Designing an antibody Fv against an Aeromonas DUF3283 family protein

The target, a DUF3283 family protein from Aeromonas: MSHNLALLPSAERQRIELIKQAHLLVWRRRRNEIGREVVVAAIDEVDEEHREWFRQQLNAIRGQA

The starting antibody Fv: VH: EVQLVESGGGLVQPGRSLRLSCTASGFTFEYARMDWVRQAPGKGLEWVAEIRNKLEDGHTEYAESVKGRFTISRDDSKSIVYLQMNSLRTEDTALYYCTRVAYSFLLDGTLYFMSVWGKGTTVTVSS VL: DIQMTQSPSSVSASVGDRVTITCRASQSIGGSLNWYQQKPGKAPKLLIYKVDTLRSGVPSRFSGSGSGTDFTLTISSLQPEDFASYFCQQRYDDPATFGGGTKVEME

Structure prediction before any mutation:
Amino acid sequence: MSHNLALLPSAERQRIELIKQAHLLVWRRRRNEIGREVVVAAIDEVDEEHREWFRQQLNAIRGQA
Amino acid sequence: EVQLVESGGGLVQPGRSLRLSCTASGFTFEYARMDWVRQAPGKGLEWVAEIRNKLEDGHTEYAESVKGRFTISRDDSKSIVYLQMNSLRTEDTALYYCTRVAYSFLLDGTLYFMSVWGKGTTVTVSS
Amino acid sequence: DIQMTQSPSSVSASVGDRVTITCRASQSIGGSLNWYQQKPGKAPKLLIYKVDTLRSGVPSRFSGSGSGTDFTLTISSLQPEDFASYFCQQRYDDPATFGGGTKVEME
Repeated sequence: MSHNLALLPSAERQRIELIKQAHLLVWRRRRNEIGREVVVAAIDEVDEEHREWFRQQLNAIRGQA
Repeated sequence: EVQLVESGGGLVQPGRSLRLSCTASGFTFEYARMDWVRQAPGKGLEWVAEIRNKLEDGHTEYAESVKGRFTISRDDSKSIVYLQMNSLRTEDTALYYCTRVAYSFLLDGTLYFMSVWGKGTTVTVSS
Repeated sequence: DIQMTQSPSSVSASVGDRVTITCRASQSIGGSLNWYQQKPGKAPKLLIYKVDTLRSGVPSRFSGSGSGTDFTLTISSLQPEDFASYFCQQRYDDPATFGGGTKVEME
């Protein structure tokens, strides 16, 4: 996966990485390894064009309990 | 848009004090860790200090070269981070940058990086 | 403290050249290695984090590689806007430390 990322459009590469981060964020939240401030900071780091989409991914993953 | 604006730099004599300010906007400041990084004229980058957020009890760390002389602090209500610099020396002469620290995760670790930098404020310590 | 040794300190290159910059840590830092670009008179900007992950908006001609103690930044085909200084940084352990920088300048 990672060594093929250079072949994708920039926006698609970003979303692939963001999905990975969303899963890691939810997983660590469930394990009490991070607080919600870490999730807020992660959302703040996302480019504006992907930010609402990223929130939606986080919420969807959280709902999969 | 995320912005960091430093101020408070100037020309001072050795042994004197200065307080730098960094005003932040465009993100949830109270949840961010903030760093100061300096760059001596014509030289590379040197990390100076870090302050963690309120939920981390405002924990601070300092470079050995400034420990005991510099104090980092924050005012979350104003979204400002400060660097109080006491007992200034000529080797403290540098452009001082304020930075926002961000996180990225691996399966077995957390990686930190300075995602946003201000334009810097110049401190000159000279007789 | 973890020392970061960066080489070369400067390189003269032409547009289109392949440029390689190396960074060595005094002890293993795993994958906790970042790269910053600084153009003359400007603040640094994050270029690459986690060894090989490009920041949003960074062109694909930039790549990072390495692990442990030895890391490389590569510009596959130098462009006019790439003439700048480059700094590696570890944040594996406190204090955070930077390499000495590499100035990429026009031949």

The site is mostly helical. It has a hydrophobic stretch around Leu24, Leu25, Val38 and Ala41, the polar residues Gln21 and Arg28, and several acids, including Glu17, Glu37, Asp44 and Glu45. The third heavy-chain binding loop, CDR-H3, covers the hydrophobic stretch, while CDR-H1, CDR-H2 and CDR-L2 meet mainly charged and polar residues.

Binder residues are marked heavy or light, and all others belong to the target. Numbering is sequential along each chain, with no antibody scheme applied. Every structure and every change in binding here is computed, not measured.

Is heavy F27E/F105H predicted to make this a weaker binder? Heavy Phe27 in CDR-H1 rests on Asp44. Heavy Phe105 in CDR-H3 lies against Leu24, Leu25, Arg28, Ile34 and Val38 and makes a backbone hydrogen bond to Gln21. Yes, binding is predicted to weaken, so the starting design stays. The variant cannot be placed reliably, but glutamate beside Asp44 probably brings repulsion, and histidine may be too polar for the hydrophobic stretch.

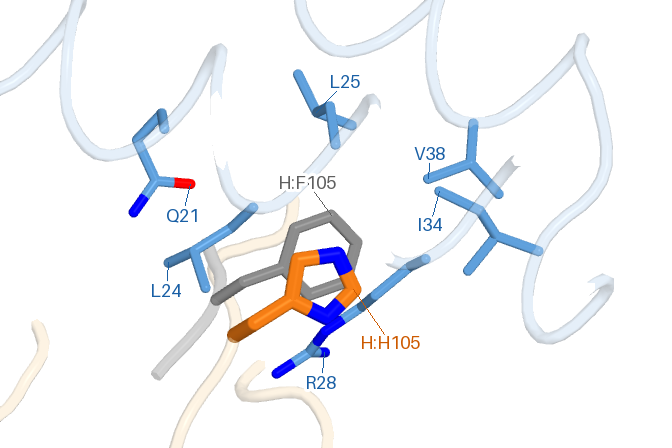
Heavy F105H laid onto the earlier pose near Gln21, Leu24, Leu25 and Arg28, with the old side chain gray, the new one orange and target residues blue. In every panel, a dashed line is a polar contact in that particular model; a bond that most other predictions lack is treated as absent in the text.

How does heavy T28M/L106D fare against the starting design? Heavy Thr28 touches Val40 and hydrogen-bonds to Asp44 through both backbone and side chain, while heavy Leu106 makes a backbone hydrogen bond to Arg28. It fares worse in the prediction and is dropped. Its contacts are uncertain. Methionine lacks the hydroxyl that bonds to Asp44, and any attraction between the new aspartate and Arg28 seems insufficient to rescue the pair.

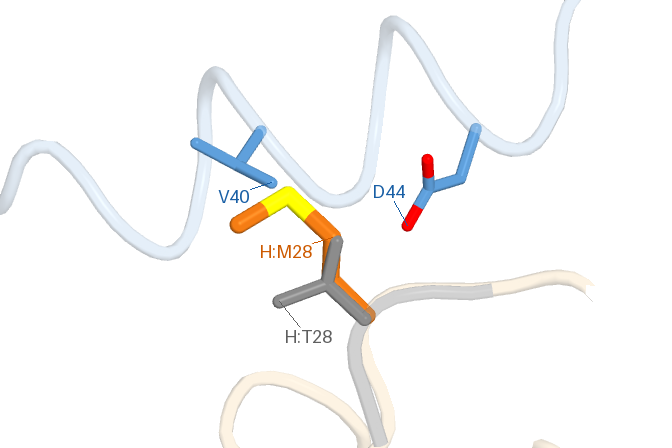
Heavy T28M laid onto the earlier pose, with Val40 and Asp44.

Is heavy Y31W/F105Y with light Y49R expected to make the binder stickier? Heavy Tyr31 hydrogen-bonds to Arg36 and touches Glu37 and Val40, heavy Phe105 covers the hydrophobic stretch, and light Tyr49 in the framework grazes Glu17. No, it is predicted to be less sticky and is set aside. No dependable pose emerges. Tryptophan's bulk or a hydroxyl among the target's leucines could be responsible, but the substitutions cannot be judged separately.

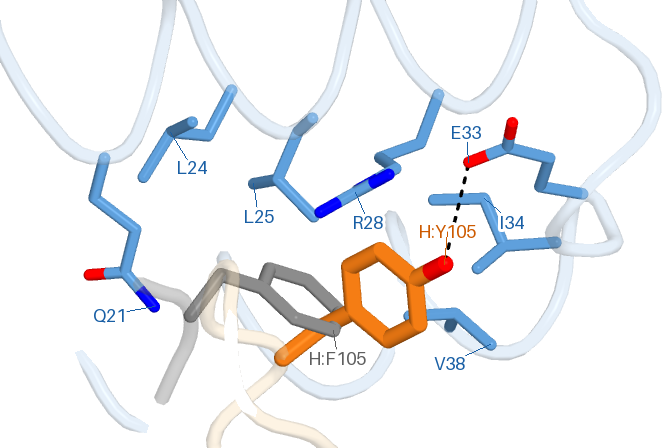
Heavy F105Y with Leu24, Leu25, Arg28, Ile34 and Val38.

How should heavy A102S/G109I/T110I rank against the starting design? All sit in CDR-H3, where heavy Ala102 touches Glu45, heavy Gly109 makes a backbone hydrogen bond to Arg28, and heavy Thr110 also bonds to Arg28. It ranks below in predicted binding, and the start is kept. The model leaves its placement unresolved. Replacing flexible glycine with branched isoleucine may distort the loop where it meets Arg28.

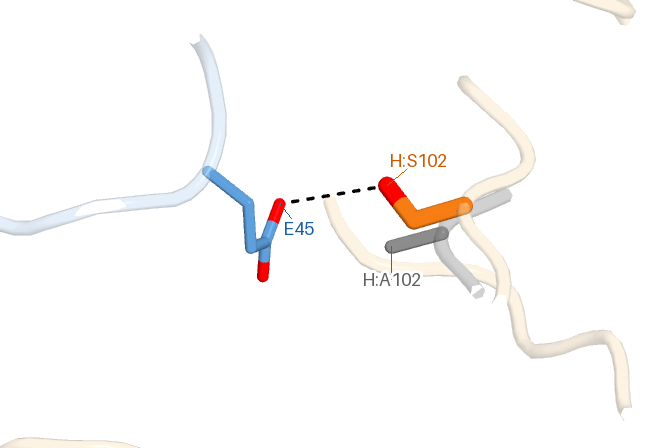
Heavy A102S beside Glu45.

Imagine a version that differs only by heavy L55P/F105L: how does its computed affinity compare? Heavy Leu55 in CDR-H2 leans on Glu37, and heavy Phe105 reaches from Leu24 and Leu25 across to Ile34 and Val38. Predicted affinity is higher, and this becomes the best design so far. Heavy Pro55 still touches Glu37. Heavy Leu105 keeps Leu24, Leu25, Arg28 and the backbone bond to Gln21 but gives up Ile34 and Val38, and heavy Thr110 loses its bond to Arg28. The contacts alone do not explain the gain. Leucine may fit the helical surface more comfortably, or proline may steady its loop.

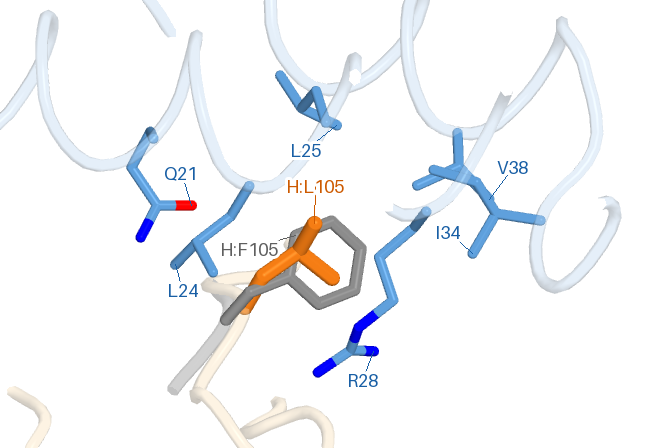
Heavy F105L with Gln21, Leu24, Leu25, Arg28, Ile34 and Val38.

Is this new design predicted to bind better or worse after heavy K54E/P55L/A102S? Heavy Lys54 has no lasting target contact, heavy Pro55 touches Glu37, and heavy Ala102 touches Glu45. Worse, according to the prediction, so none is kept. Without a trustworthy pose, the reasons are tentative. Turning lysine into glutamate adds negative charge near an acidic surface, and the proline is gone. Heavy A102S again appears in a losing round, though never alone.

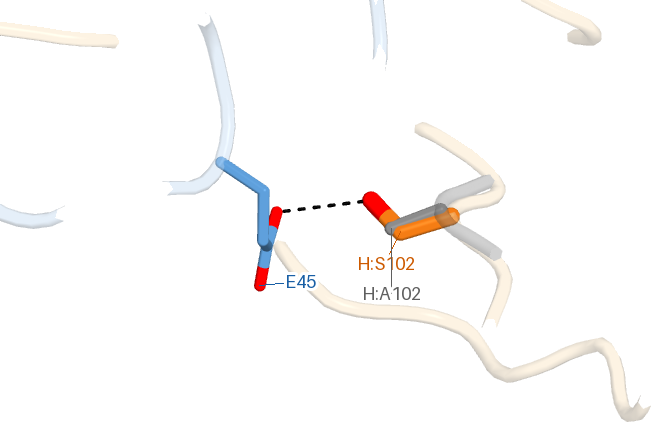
Heavy A102S and the target's Glu45.

Might heavy L105N with light Y49R/L54Q weaken the modelled binding? Heavy Leu105 sits against Leu24, Leu25 and Arg28, while light Tyr49 and light Leu54 only brush Glu17 and Arg13, respectively. Yes, predicted binding is far weaker, and the variant is discarded. Its new contacts cannot be read with confidence. Polar asparagine is probably a poor partner for the target's leucines, although the light-chain substitutions may share the blame.

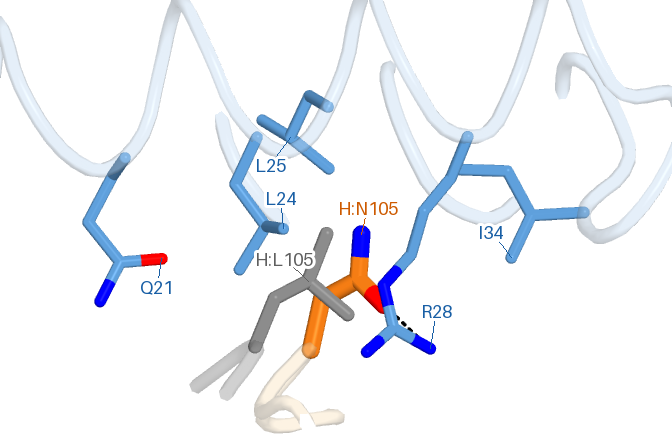
Heavy L105N with Gln21, Leu24, Leu25 and Arg28.

How does heavy S115G with light Y49P/S56M fare against the best design so far? Heavy Ser115 hydrogen-bonds to Glu45, light Tyr49 skims Glu17, and light Ser56 hydrogen-bonds to Gln14 and Asp47. It fares far worse in computed binding and goes no further. No clear arrangement of the complex is found. Both serines lose their bonding hydroxyls, and a framework proline may disturb the strand leading into CDR-L2.

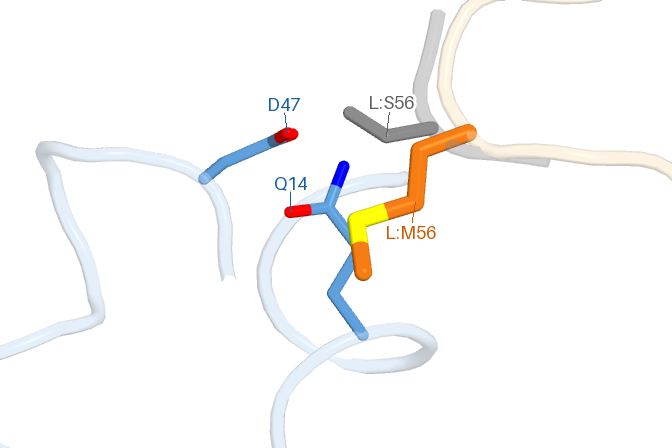
Light S56M with Gln14 and Asp47.

Is the binder predicted to be stickier with heavy F27M and light L54M/S56N? Heavy Phe27 rests on Asp44, light Leu54 scarcely reaches Arg13, and light Ser56 bonds to Gln14 and Asp47. No, it is expected to be less sticky, and the best design so far stands. Light Met54 now lies against Arg13, and light Asn56 keeps both hydrogen bonds while adding packing against Asp47. Heavy Met27, however, hardly meets Asp44. Losing the aromatic ring may outweigh the added light-chain contacts.

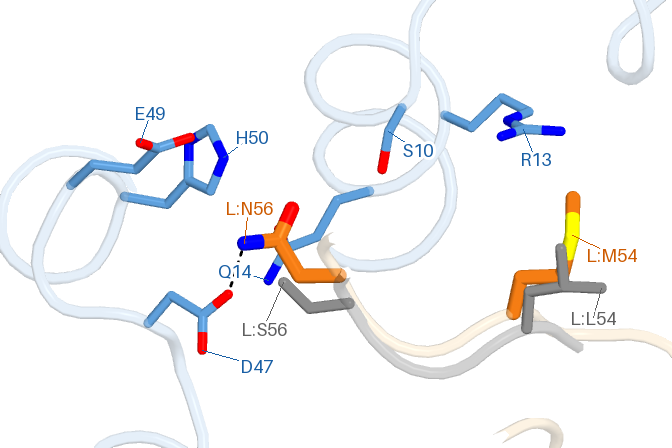
Light L54M/S56N with Ser10, Arg13, Gln14 and Asp47.

Where should heavy P55L/L106N with light R55S rank? Heavy Pro55 touches Glu37, heavy Leu106 has its backbone bond to Arg28, and light Arg55 forms a salt bridge with Glu45. Its predicted binding falls below the best design so far, which is retained. The pose is too uncertain to interpret. Serine cannot supply the salt bridge, a plausible cost at this acidic site, though either heavy-chain substitution could also matter.

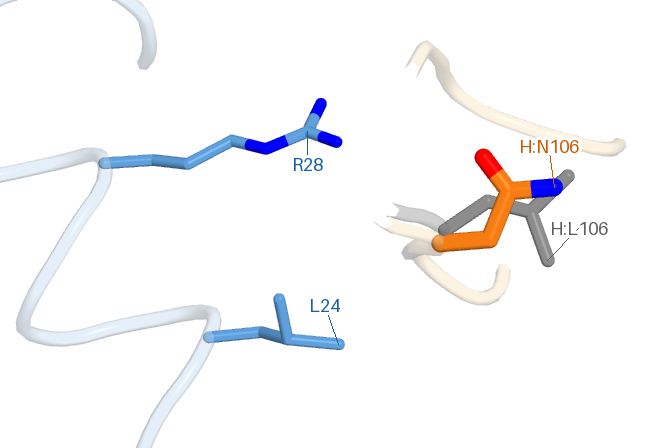
Heavy L106N with Leu24 and Arg28.

Suppose the only difference is heavy S104V/D108T: what happens to the computed affinity? Heavy Ser104 makes glancing contact with Glu17 and Gln21, as heavy Asp108 does with Arg28. Predicted affinity is roughly unchanged, so the pair is not adopted. Heavy Val104 settles against Gln21, while heavy Thr108 remains at the fringe of Arg28. The added packing may be worth little, or it may be offset by removing a negative charge near the arginine.

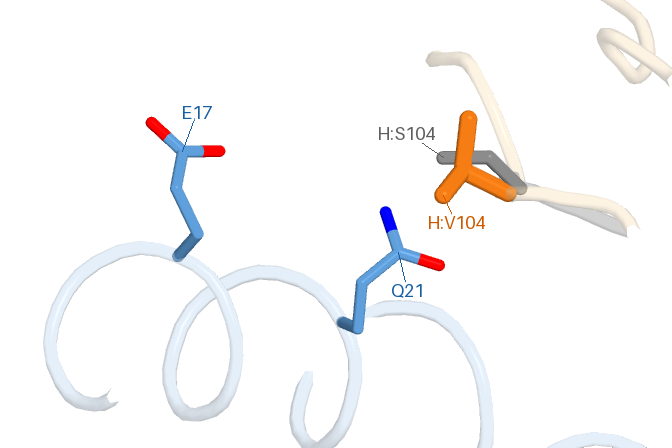
Heavy S104V with Glu17 and Gln21.

Would modelled binding be better or worse after heavy Y103F/S104V with light G31I? Heavy Tyr103 lies on Val38 and Ala41, heavy Ser104 grazes Glu17 and Gln21, and light Gly31 in CDR-L1 has no regular contact. Far better, the prediction says, and all three substitutions enter the best design so far. Heavy Phe103 adds Ala42 to its contacts, heavy Val104 meets Gln21, and light Ile31 still finds no steady partner. The gain comes despite losing the salt bridge from light Lys50 to Glu17 and the hydrogen bond from light Ser56 to Gln14. Since heavy S104V brings no clear gain in the previous round, a reasonable inference is that the ring suits this nonpolar patch better without its hydroxyl. No variant isolates that effect, and light Ile31 could help indirectly.

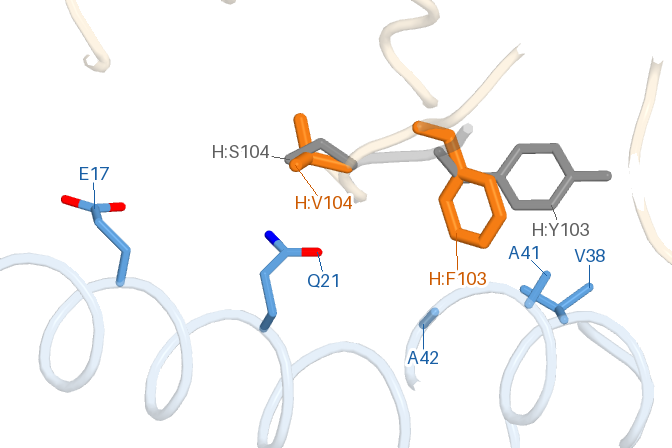
Heavy Y103F/S104V with Glu17, Gln21, Val38, Ala41 and Ala42.

Is heavy G58Y with light T53S/P95V expected to leave a weaker binder? Light Thr53 in CDR-L2 rests on Glu17, whereas heavy Gly58 and light Pro95 have no persistent contact with the target. Not weaker, just about equivalent in the prediction, and the substitutions are left behind. None of the new residues holds a target contact, and light Ser60 stops touching Ala6. These peripheral contacts appear to contribute little.

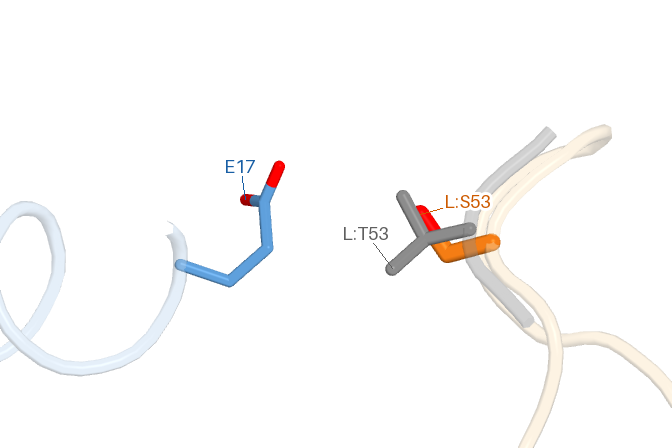
Light T53S beside Glu17.

How does heavy F27N with light T53Y fare? Heavy Phe27 lies against Asp44, and light Thr53 against Glu17. Its modelled binding is far worse, so the best design so far is unchanged. Light Tyr53 keeps the packing and gains a hydrogen bond to Glu17, but heavy Asn27 comes away from the target. Neighbouring heavy Thr28 now presses on Asp44, yet loses its backbone bond there and its contact with Val40. This suggests that the phenylalanine helps hold CDR-H1 in position, consistent with the earlier losses when glutamate or methionine replaces it.

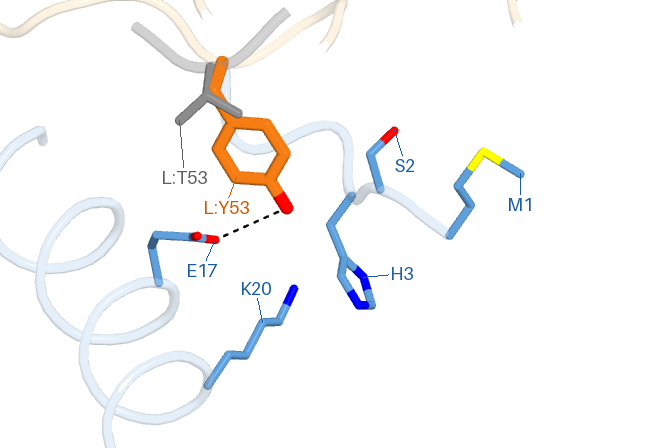
Light T53Y with His3, Glu17 and Lys20.

Is heavy Y31T/V104I/S115A expected to give a stickier binder? Heavy Tyr31 touches Glu37 and Val40, heavy Val104 touches Gln21, and heavy Ser115 hydrogen-bonds to Glu45. No, it is predicted to be less sticky and is not kept. Heavy Thr31 and heavy Ile104 retain the same partners, but heavy Ala115 only brushes Glu45. Light Thr53 also loses Glu17, and light Ser60 loses Ala6. The missing hydrogen bond is a likely cost, possibly along with the smaller side chain at heavy position 31.

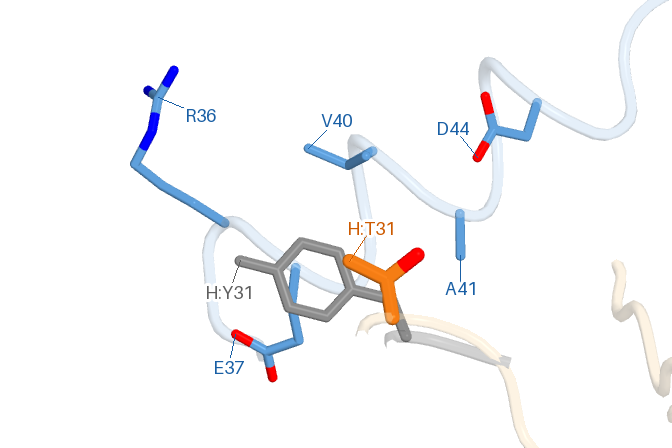
Heavy Y31T with Arg36, Glu37 and Val40.

The best design overall carries heavy L55P/Y103F/S104V/F105L and light G31I. It is predicted to bind far better than the start, and its interface is modelled with moderate confidence.

Its sequence: VH: EVQLVESGGGLVQPGRSLRLSCTASGFTFEYARMDWVRQAPGKGLEWVAEIRNKPEDGHTEYAESVKGRFTISRDDSKSIVYLQMNSLRTEDTALYYCTRVAFVLLLDGTLYFMSVWGKGTTVTVSS VL: DIQMTQSPSSVSASVGDRVTITCRASQSIGISLNWYQQKPGKAPKLLIYKVDTLRSGVPSRFSGSGSGTDFTLTISSLQPEDFASYFCQQRYDDPATFGGGTKVEME

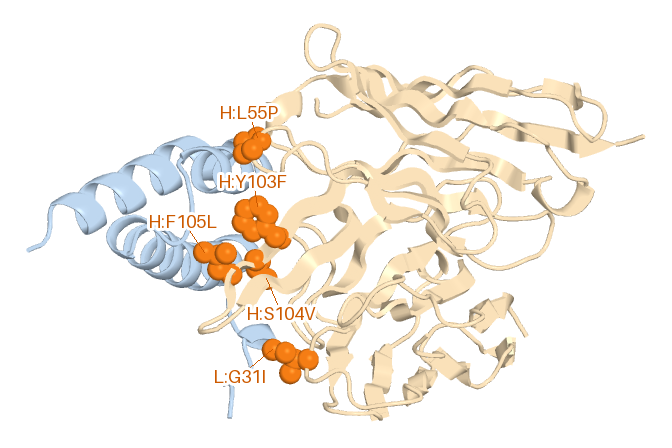
The whole final complex, with the target pale blue, the binder pale orange and the side chains that differ from the start as orange spheres.

The predictions favor a CDR-H3 that presents nonpolar side chains to the target's helices: heavy Phe103 on Val38, Ala41 and Ala42, and heavy Leu105 on Leu24 and Leu25, with heavy Val104 accommodated beside Gln21. Backbone hydrogen bonds tie this loop to Gln21 and Arg28. At the acidic residues, the predictions favor keeping heavy Phe27 and heavy Thr28 at Asp44, positive heavy Arg100 and the hydroxyl of heavy Ser115 at Glu45, and a small hydrogen-bonding residue such as light Ser56 at Asp47. Heavy Pro55 fits beside Glu37.

Because substitutions always come in groups, each preference remains an inference. On that footing, the predictions discourage polar groups at heavy position 105, loss of the ring at heavy position 27, bulk at heavy Gly109, new negative charge near the target's acids, and removal of the side chains that bond to Glu45.